User: The target is an alphaproteobacterial DUF3168 domain-containing protein, possibly just one domain of it: MDDYLAVEPLIISRLREQIPNTTIKSTWGAPKILENPDLAPAVLVFLEEDKPNQENGTSQKVEQIWLCLVVVSDAQNEAGPLISQVIKAMNFWQPPGETFTCFKRVKSNFSPDYSPNGVYYFPLAFSTSFIFEV

The starting minibinder is: SRRRRRERRFRRFLLRILLAVIAGMATGSPDEAVRRYLEENGDSLTPLEREFAEEVVEAAEEHKDDINALQASFRELAREFLERAEEAERQ

Folding the sequences together gives this model.
């Protein structure tokens, strides 16, 4: 696989399948969607961090940490259920094929917060790995 | 602990800057969106937070027409500054 971000469409498909009636989008590919807080509830997906590990010959194991950012306008009633749905969809999920390891929840580099427009954001991070060939 | 509280503060700040960048991409000016955040909040920022936001402005200016490059620059900056925040707490 020559696409360093090949797992992203798999994540989006998984989330759309498992979480009906919620907008699932790549954050960096759909900036206009974030202008409109009326699109909450949503889950936004982007690569939080990549960690190339020690090389082994001509290959390198790469860990990628993917952020599933939960976005809700009614935190009291909507956040808990949506957070739970994302964790259930992603944690211990094996992507199709043999390229990516099973996703596991990890600590995000981000912490939850309210944006200036009053929308609540909750970061959920999940790790997968693959072998990158030189 | 005091270290954990300071780490959470920086991690909230990271999210706030990420959201400013993303909102700015929706309006075509991610550099201006982060600059506006700095203007509105600058007096309350730590030196490390201010430095991070300024580096993000520079990356957004440099990569205005290249979303992938901006995304990569943000990840590298966030990683570097989170490490610096953690290292500063050890000292």
């Amino acid at each position: 696989m020559d696409d360093y971000l090949a797992v992203e469409p798999l994540i989006i498909s998984r989330l759309r399948e498992q979480i009906p009636n919620t907008t699932i989008k790549s954050t960096w590919g759909a900036p206009k969607i974030l202008e409109n807080p009326d699109l909450a509830p949503a889950v936004l997906v982007f690569l939080e961090e990549d960690k190339p590990n020690q090389e082994n010959g001509t290959s390198q194991k790469v860990e990628q940490i993917w952020l599933c950012l939960v976005v809700v306008s009614d935190a009291q009633n909507e956040a808990g259920p949506l957070i739970s749905q994302v964790i259930k969809a992603m944690n211990f999920w094996q992507p199709p094929g043999e390229t990516f390891t099973c996703f596991k929840r990890v600590k995000s580099n981000f912490s939850p917060d309210y944006s200036p427009n009053g929308v609540y954001y909750f970061p959920l991070a999940f790790s997968t790995s693959f072998i990158f060939e030189v | 602990s005091r270290r954990r509280r300071r780490e959470r503060r920086f991690r909230r700040f990271l999210l706030r800057i990420l959201l400013a960048v993303i909102a700015g991409m929706a309006t075509g000016s991610p550099d201006e969106a982060v600059r506006r955040y700095l203007e509105e909040n600058g007096d309350s920022l730590t030196p490390l937070e201010r430095e991070f936001a300024e580096e993000v402005v520079e990356a957004a200016e440099e990569h205005k027409d290249d979303i992938n490059a901006l995304q990569a620059s943000f990840r590298e900056l966030a990683r570097e500054f989170l490490e610096r925040a953690e290292e500063a707490e050890r000292q």

Where do they meet?

Model: Binder helices 1 and 4 cover a largely hydrophobic patch that includes the target's W28, P31, L34, F46, L69 and Y121, along with its loop from K107 to P112. The target's acidic D50 and D113 pair with binder arginines. All structures and binding outcomes here are predictions, with no measured affinities behind them.

User: Binder L14 rests against the target's F110. Does L14K cost any predicted binding?

Model: Yes, a great deal. The lysine still touches F110 and hydrogen-bonds to the backbone of target N109, but binder R11 loses its backbone hydrogen bond with target S111. A charge beside that aromatic ring probably unsettles the fit against the loop.

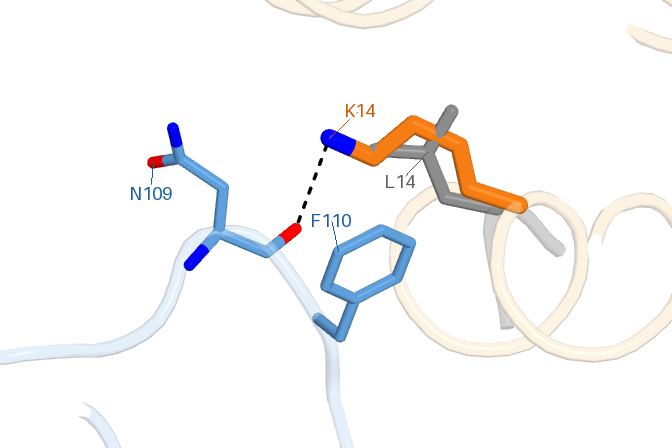
L14K beside target N109 and F110, with the old side chain gray, the new one orange and target residues blue. Only one of the repeated predictions is pictured each time, with dashes for its possible hydrogen bonds; the description keeps to bonds found in a majority of the models.

User: Binder R11 hydrogen-bonds to the backbone of target S108, N109 and S111. L14 touches target F110, L18 meets W28, F46 and F110, and V21 meets W28. R11S/L14M/L18V/V21W: keep or toss?

Model: Toss; predicted binding is far worse, and no reliable pose emerges. Shortening R11 and L18 could weaken both polar and hydrophobic contacts, but the four effects cannot be separated.

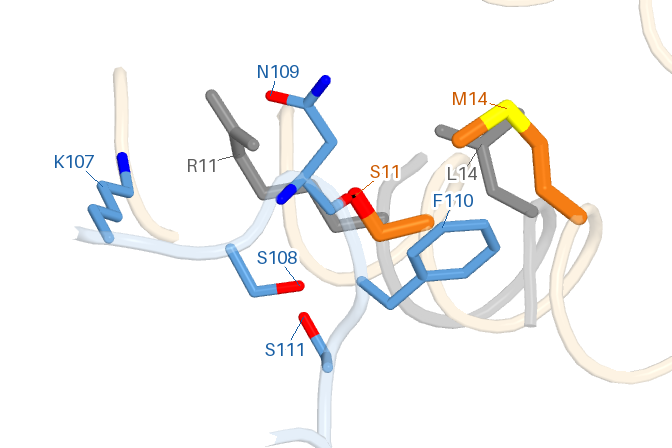
R11S and L14M with the target loop from K107 to S111.

User: Binder L15 contacts target L69 and F110, and M25 contacts W28 and P31. How should L15Y/M25K rank against the running best?

Model: Far below it in predicted binding, with the binder's placement uncertain. Tyrosine may crowd the leucine's space, while lysine brings charge to a nonpolar surface.

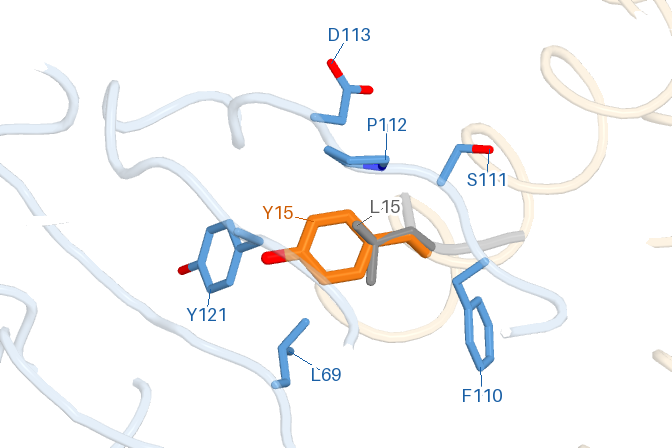
L15Y near target L69, F110 and Y121, with the mutant laid onto the earlier pose.

User: Besides L15 and L18, which share target F110, binder L19 touches Y121 and A26 touches P31. Is L15M/L18V/L19F/A26E a weaker or stronger partner?

Model: Much weaker, the prediction suggests, and it has no dependable pose. Three replacements remain hydrophobic, so shape may matter, though the new glutamate could also be responsible.

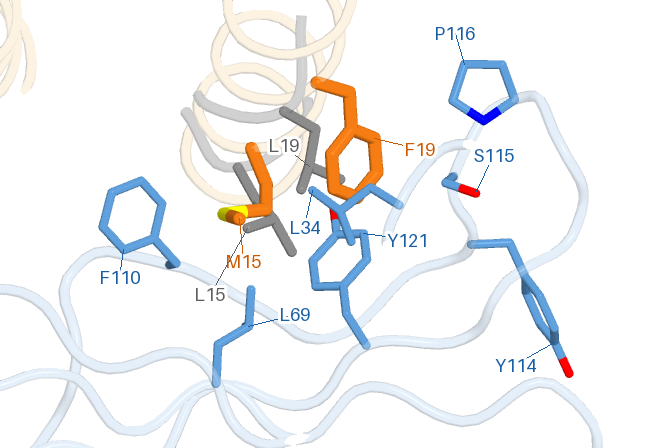
L15M and L19F among target L34, L69, F110 and Y121.

User: Binder L18 and M25 both lean on target W28, with L18 also reaching F46 and F110, and M25 reaching P31. Does L18A/M25W cost anything?

Model: Yes, expected binding drops sharply, and the pose is unresolved. Alanine likely leaves a gap among the aromatic rings that a tryptophan two turns away cannot fill.

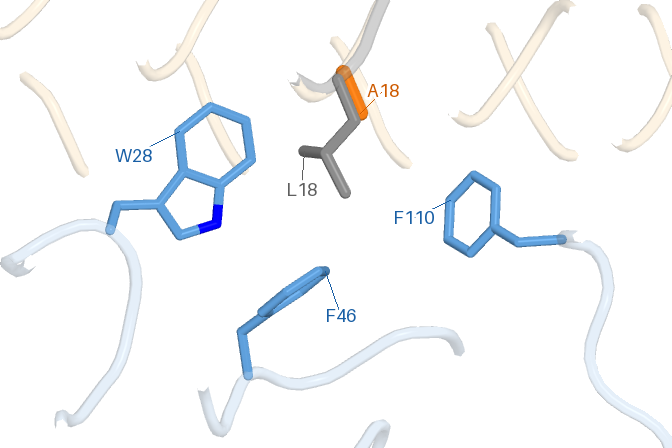
L18A with target W28, F46 and F110.

User: Back to binder L14, next to target F110. Keep or toss L14A?

Model: Toss; modelled binding worsens. Alanine still touches F110, and binder R79 picks up target E49. The loss is smaller than with lysine, suggesting that this spot wants leucine's nonpolar bulk and tolerates shrinkage better than charge.

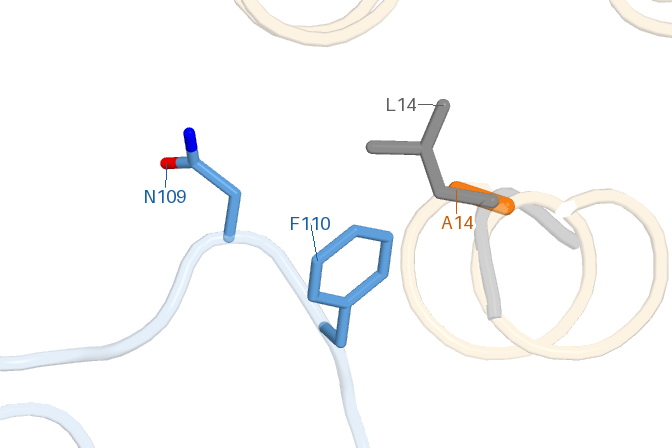
L14A beside target N109 and F110.

User: Binder R11 holds the target loop, R12 touches its S111, I67 touches W28 and L82 touches N109. Where does R11M/R12K/I67V/L82F rank?

Model: Far below the running best, as computed, with no trustworthy pose. Methionine cannot make arginine's side-chain hydrogen bonds, which is one plausible cause among four mutations.

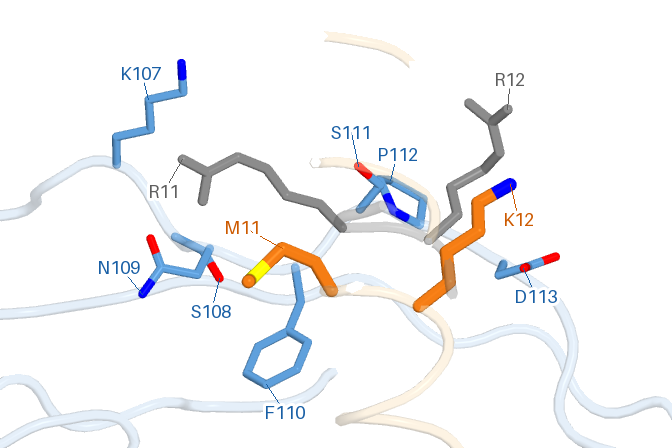
R11M and R12K along target residues K107 to D113.

User: Binder L19 lies against target Y121, and A26 against P31. Is L19V/A26F weaker or stronger?

Model: Weaker, by prediction. V19 touches target L34 and Y121, F26 touches P31 and K32, and binder R79 forms a salt bridge with target E49. These added contacts do not explain the decline.

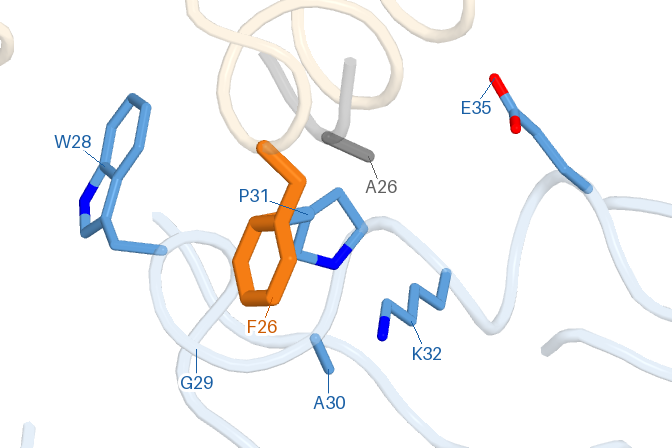
A26F near target W28, P31, K32 and E35.

User: Binder L15 meets target L69 and F110, while I22 meets T27, W28 and L34. Is there a binding cost to L15Y/I22F?

Model: Yes, a large predicted one, and the binder finds no convincing position. Two aromatic rings may be too bulky for spaces that suit aliphatic side chains. Both L15Y mutants fare badly, though neither isolates it.

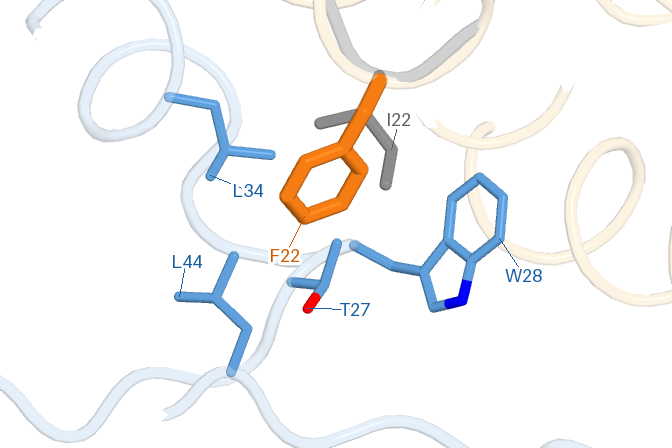
I22F near target T27, W28, L34 and L44, with the mutant laid onto the earlier pose.

User: Binder E89, in helix 4, has no consistent contact with the target. E89L: keep or toss?

Model: Keep; predicted binding improves, making this the running best. Leucine makes no consistent contact either, but binder E7 gains a salt bridge with target K107. The effect is presumably indirect, and the contacts do not show how it arises.

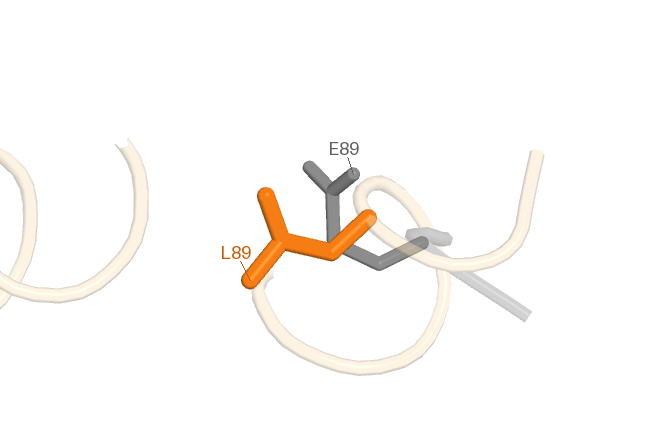
E89L, with no target residue close enough to draw.

User: With E89L in place, binder R12 touches target D113, and I22 touches T27, W28, P31 and L34. How does R12Y/I22M rank?

Model: Below the running best in modelled binding. The pose changes: Y12 meets target L34, S115, P116 and Y121, while M22 meets T27, F46 and L47. The new contacts apparently fail to make up for the original arrangement.

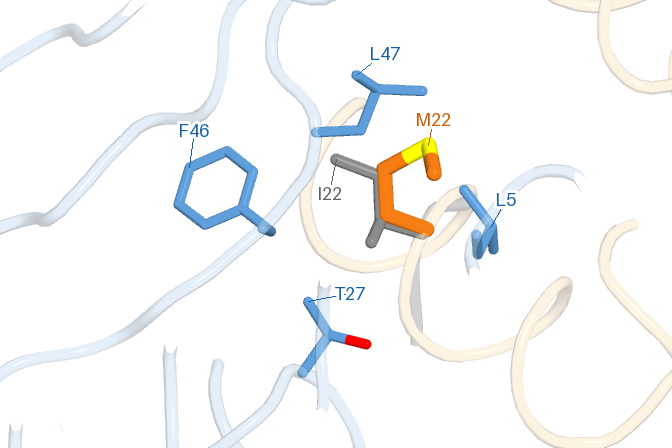
I22M near target L5, T27, F46 and L47, with the old binder laid onto the new pose.

User: Binder E7 pairs with target K107, L14 touches F110, I22 sits by W28 and L34, and L82 touches N109. Is E7K/L14Q/I22V/L82A a weaker or stronger partner?

Model: Far weaker, it appears from the prediction, with no settled pose. Lysine would repel K107, and glutamine puts a polar group against F110. Either could hurt, so this says little about the other two mutations.

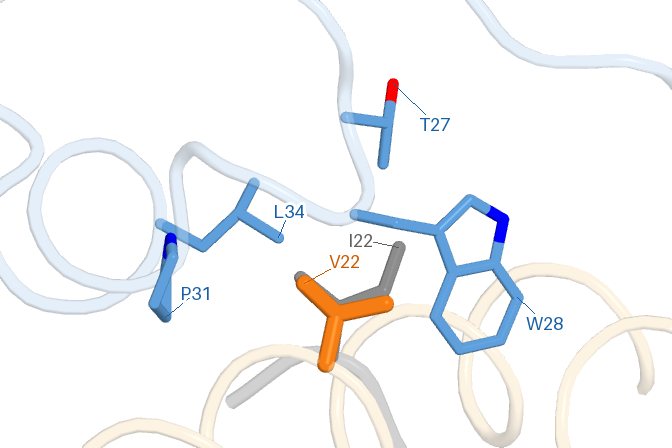
I22V with target T27, W28, P31 and L34.

User: Binder R11 bonds to the target loop's backbone despite lying near the positive K107, and R12 touches D113. Does R11Y/R12M cost binding?

Model: Yes, the computed loss is large and the placement unreliable. Removing like-charge repulsion might seem helpful, but arginine's hydrogen bonds probably matter more. Every mutant replacing R11 fares badly, although each carries other changes.

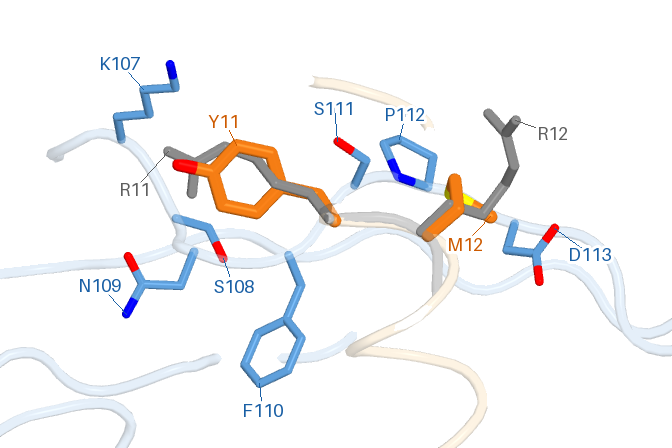
R11Y and R12M along target K107 to D113, with the mutant laid onto the earlier pose.

User: Binder L19 contacts target L34 and Y121. R75 lies along L47, E48 and E49 and forms a salt bridge with D50. Keep or toss L19Q/R75D?

Model: Toss; expected binding is much worse, and no clear pose remains. Aspartate would face an acidic strand that likely repels it, while glutamine makes a hydrophobic contact polar.

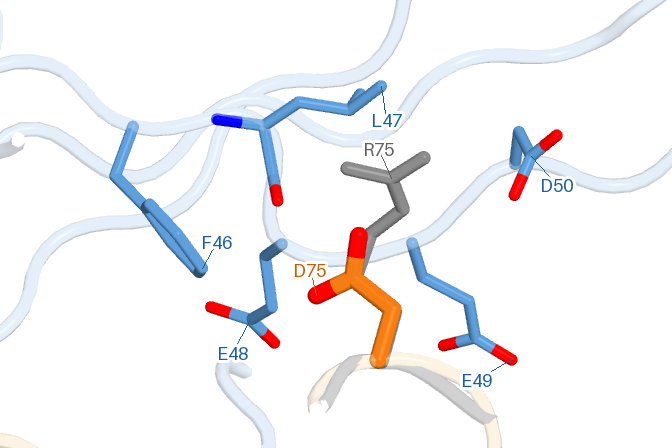
R75D beside target F46 to D50, with the mutant laid onto the earlier pose.

User: Binder E7 pairs with target K107, L18 sits among W28, F46 and F110, Q71 hydrogen-bonds to W28, and R79 grazes E49. Where does E7S/L18S/Q71N/R79Q rank?

Model: Far below the running best in predicted binding, without a credible pose. Serine is small and polar for that aromatic cluster, and the salt bridge is gone too. Every mutant that shrinks L18 does badly, but none changes it alone.

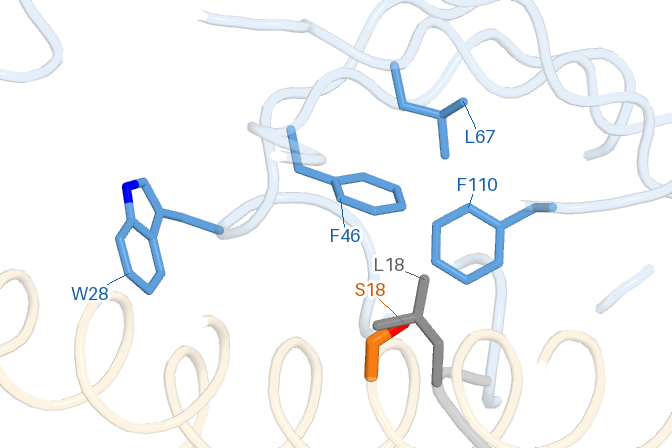
L18S among target W28, F46, L67 and F110.

User: Neither N68 nor A78, in binder helix 4, touches the target consistently. Is N68Y/A78V weaker or stronger?

Model: Stronger, according to the prediction, and it becomes the running best. Y68 reaches target L5, and V78 meets N109. The larger side chains probably extend the interface while sparing its center, though their separate contributions are unknown.

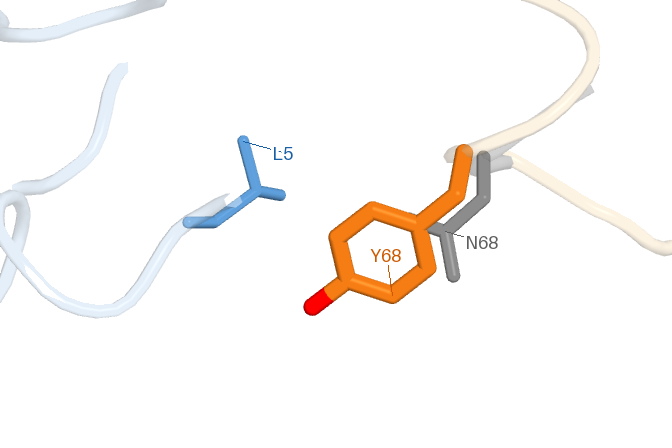
N68Y beside target L5.

User: Binder I22 touches target T27, W28, P31 and L34. A23 only brushes L34 and E35, I67 brushes W28, and A69 has no regular contact. Does I22V/A23L/I67Q/A69Q cost anything?

Model: No, it gains predicted binding and is carried forward. V22 contacts target P31, L34 and F46, L23 contacts E35, and Q67 lies against W28, while Q69 stays out of contact. Binder R11 recovers a hydrogen bond to the backbone of target S108, and R75 loses touch with E49. A smaller residue beside a larger one may seat helix 1 better, but no single mutation can take the credit.

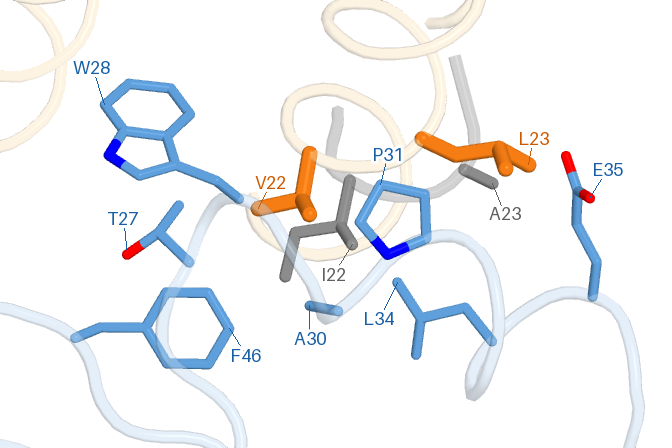
I22V and A23L near target W28, P31, L34, E35 and F46.

User: Which design comes out best overall?

Model: The one combining I22V/A23L/I67Q/N68Y/A69Q/A78V/E89L. Its predicted binding is far better than the starting design's, and its interface is modelled with confidence.

Its sequence is: SRRRRRERRFRRFLLRILLAVVLGMATGSPDEAVRRYLEENGDSLTPLEREFAEEVVEAAEEHKDDQYQLQASFRELVREFLERAEEALRQ

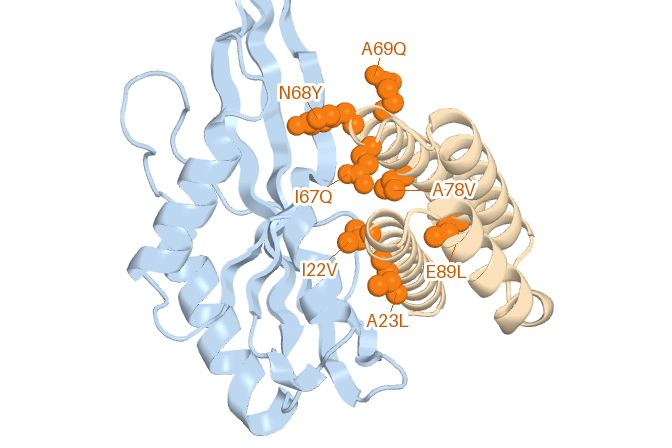
The final complex, with the target pale blue, the binder pale orange and side chains that differ from the start as orange spheres.

User: What does this target want from a binder?

Model: The predictions favor a close-fitting nonpolar center. Binder leucines 14, 15 and 18, together with F74, surround target F110, while L19 and V22 cover L34 and its neighbors. Binder M25, Q67 and Q71 flank target W28. The evidence is most direct for leucine at 14, the only one of these positions mutated alone.

Around that center, they favor binder R11 bonding to the target loop's backbone and complementary charges: binder E7 with target K107, R16 with D113, and R75 with D50. The improved designs also carry larger hydrophobic side chains at binder edge positions 23, 68 and 78, plus leucine at 89, away from the target.

They disfavor charged, polar or much smaller side chains at the central leucines, aromatic rings at binder positions 15 and 22, replacement of R11, and reversed charges at 7 or 75. Most of these cautions are inferred from combined mutations.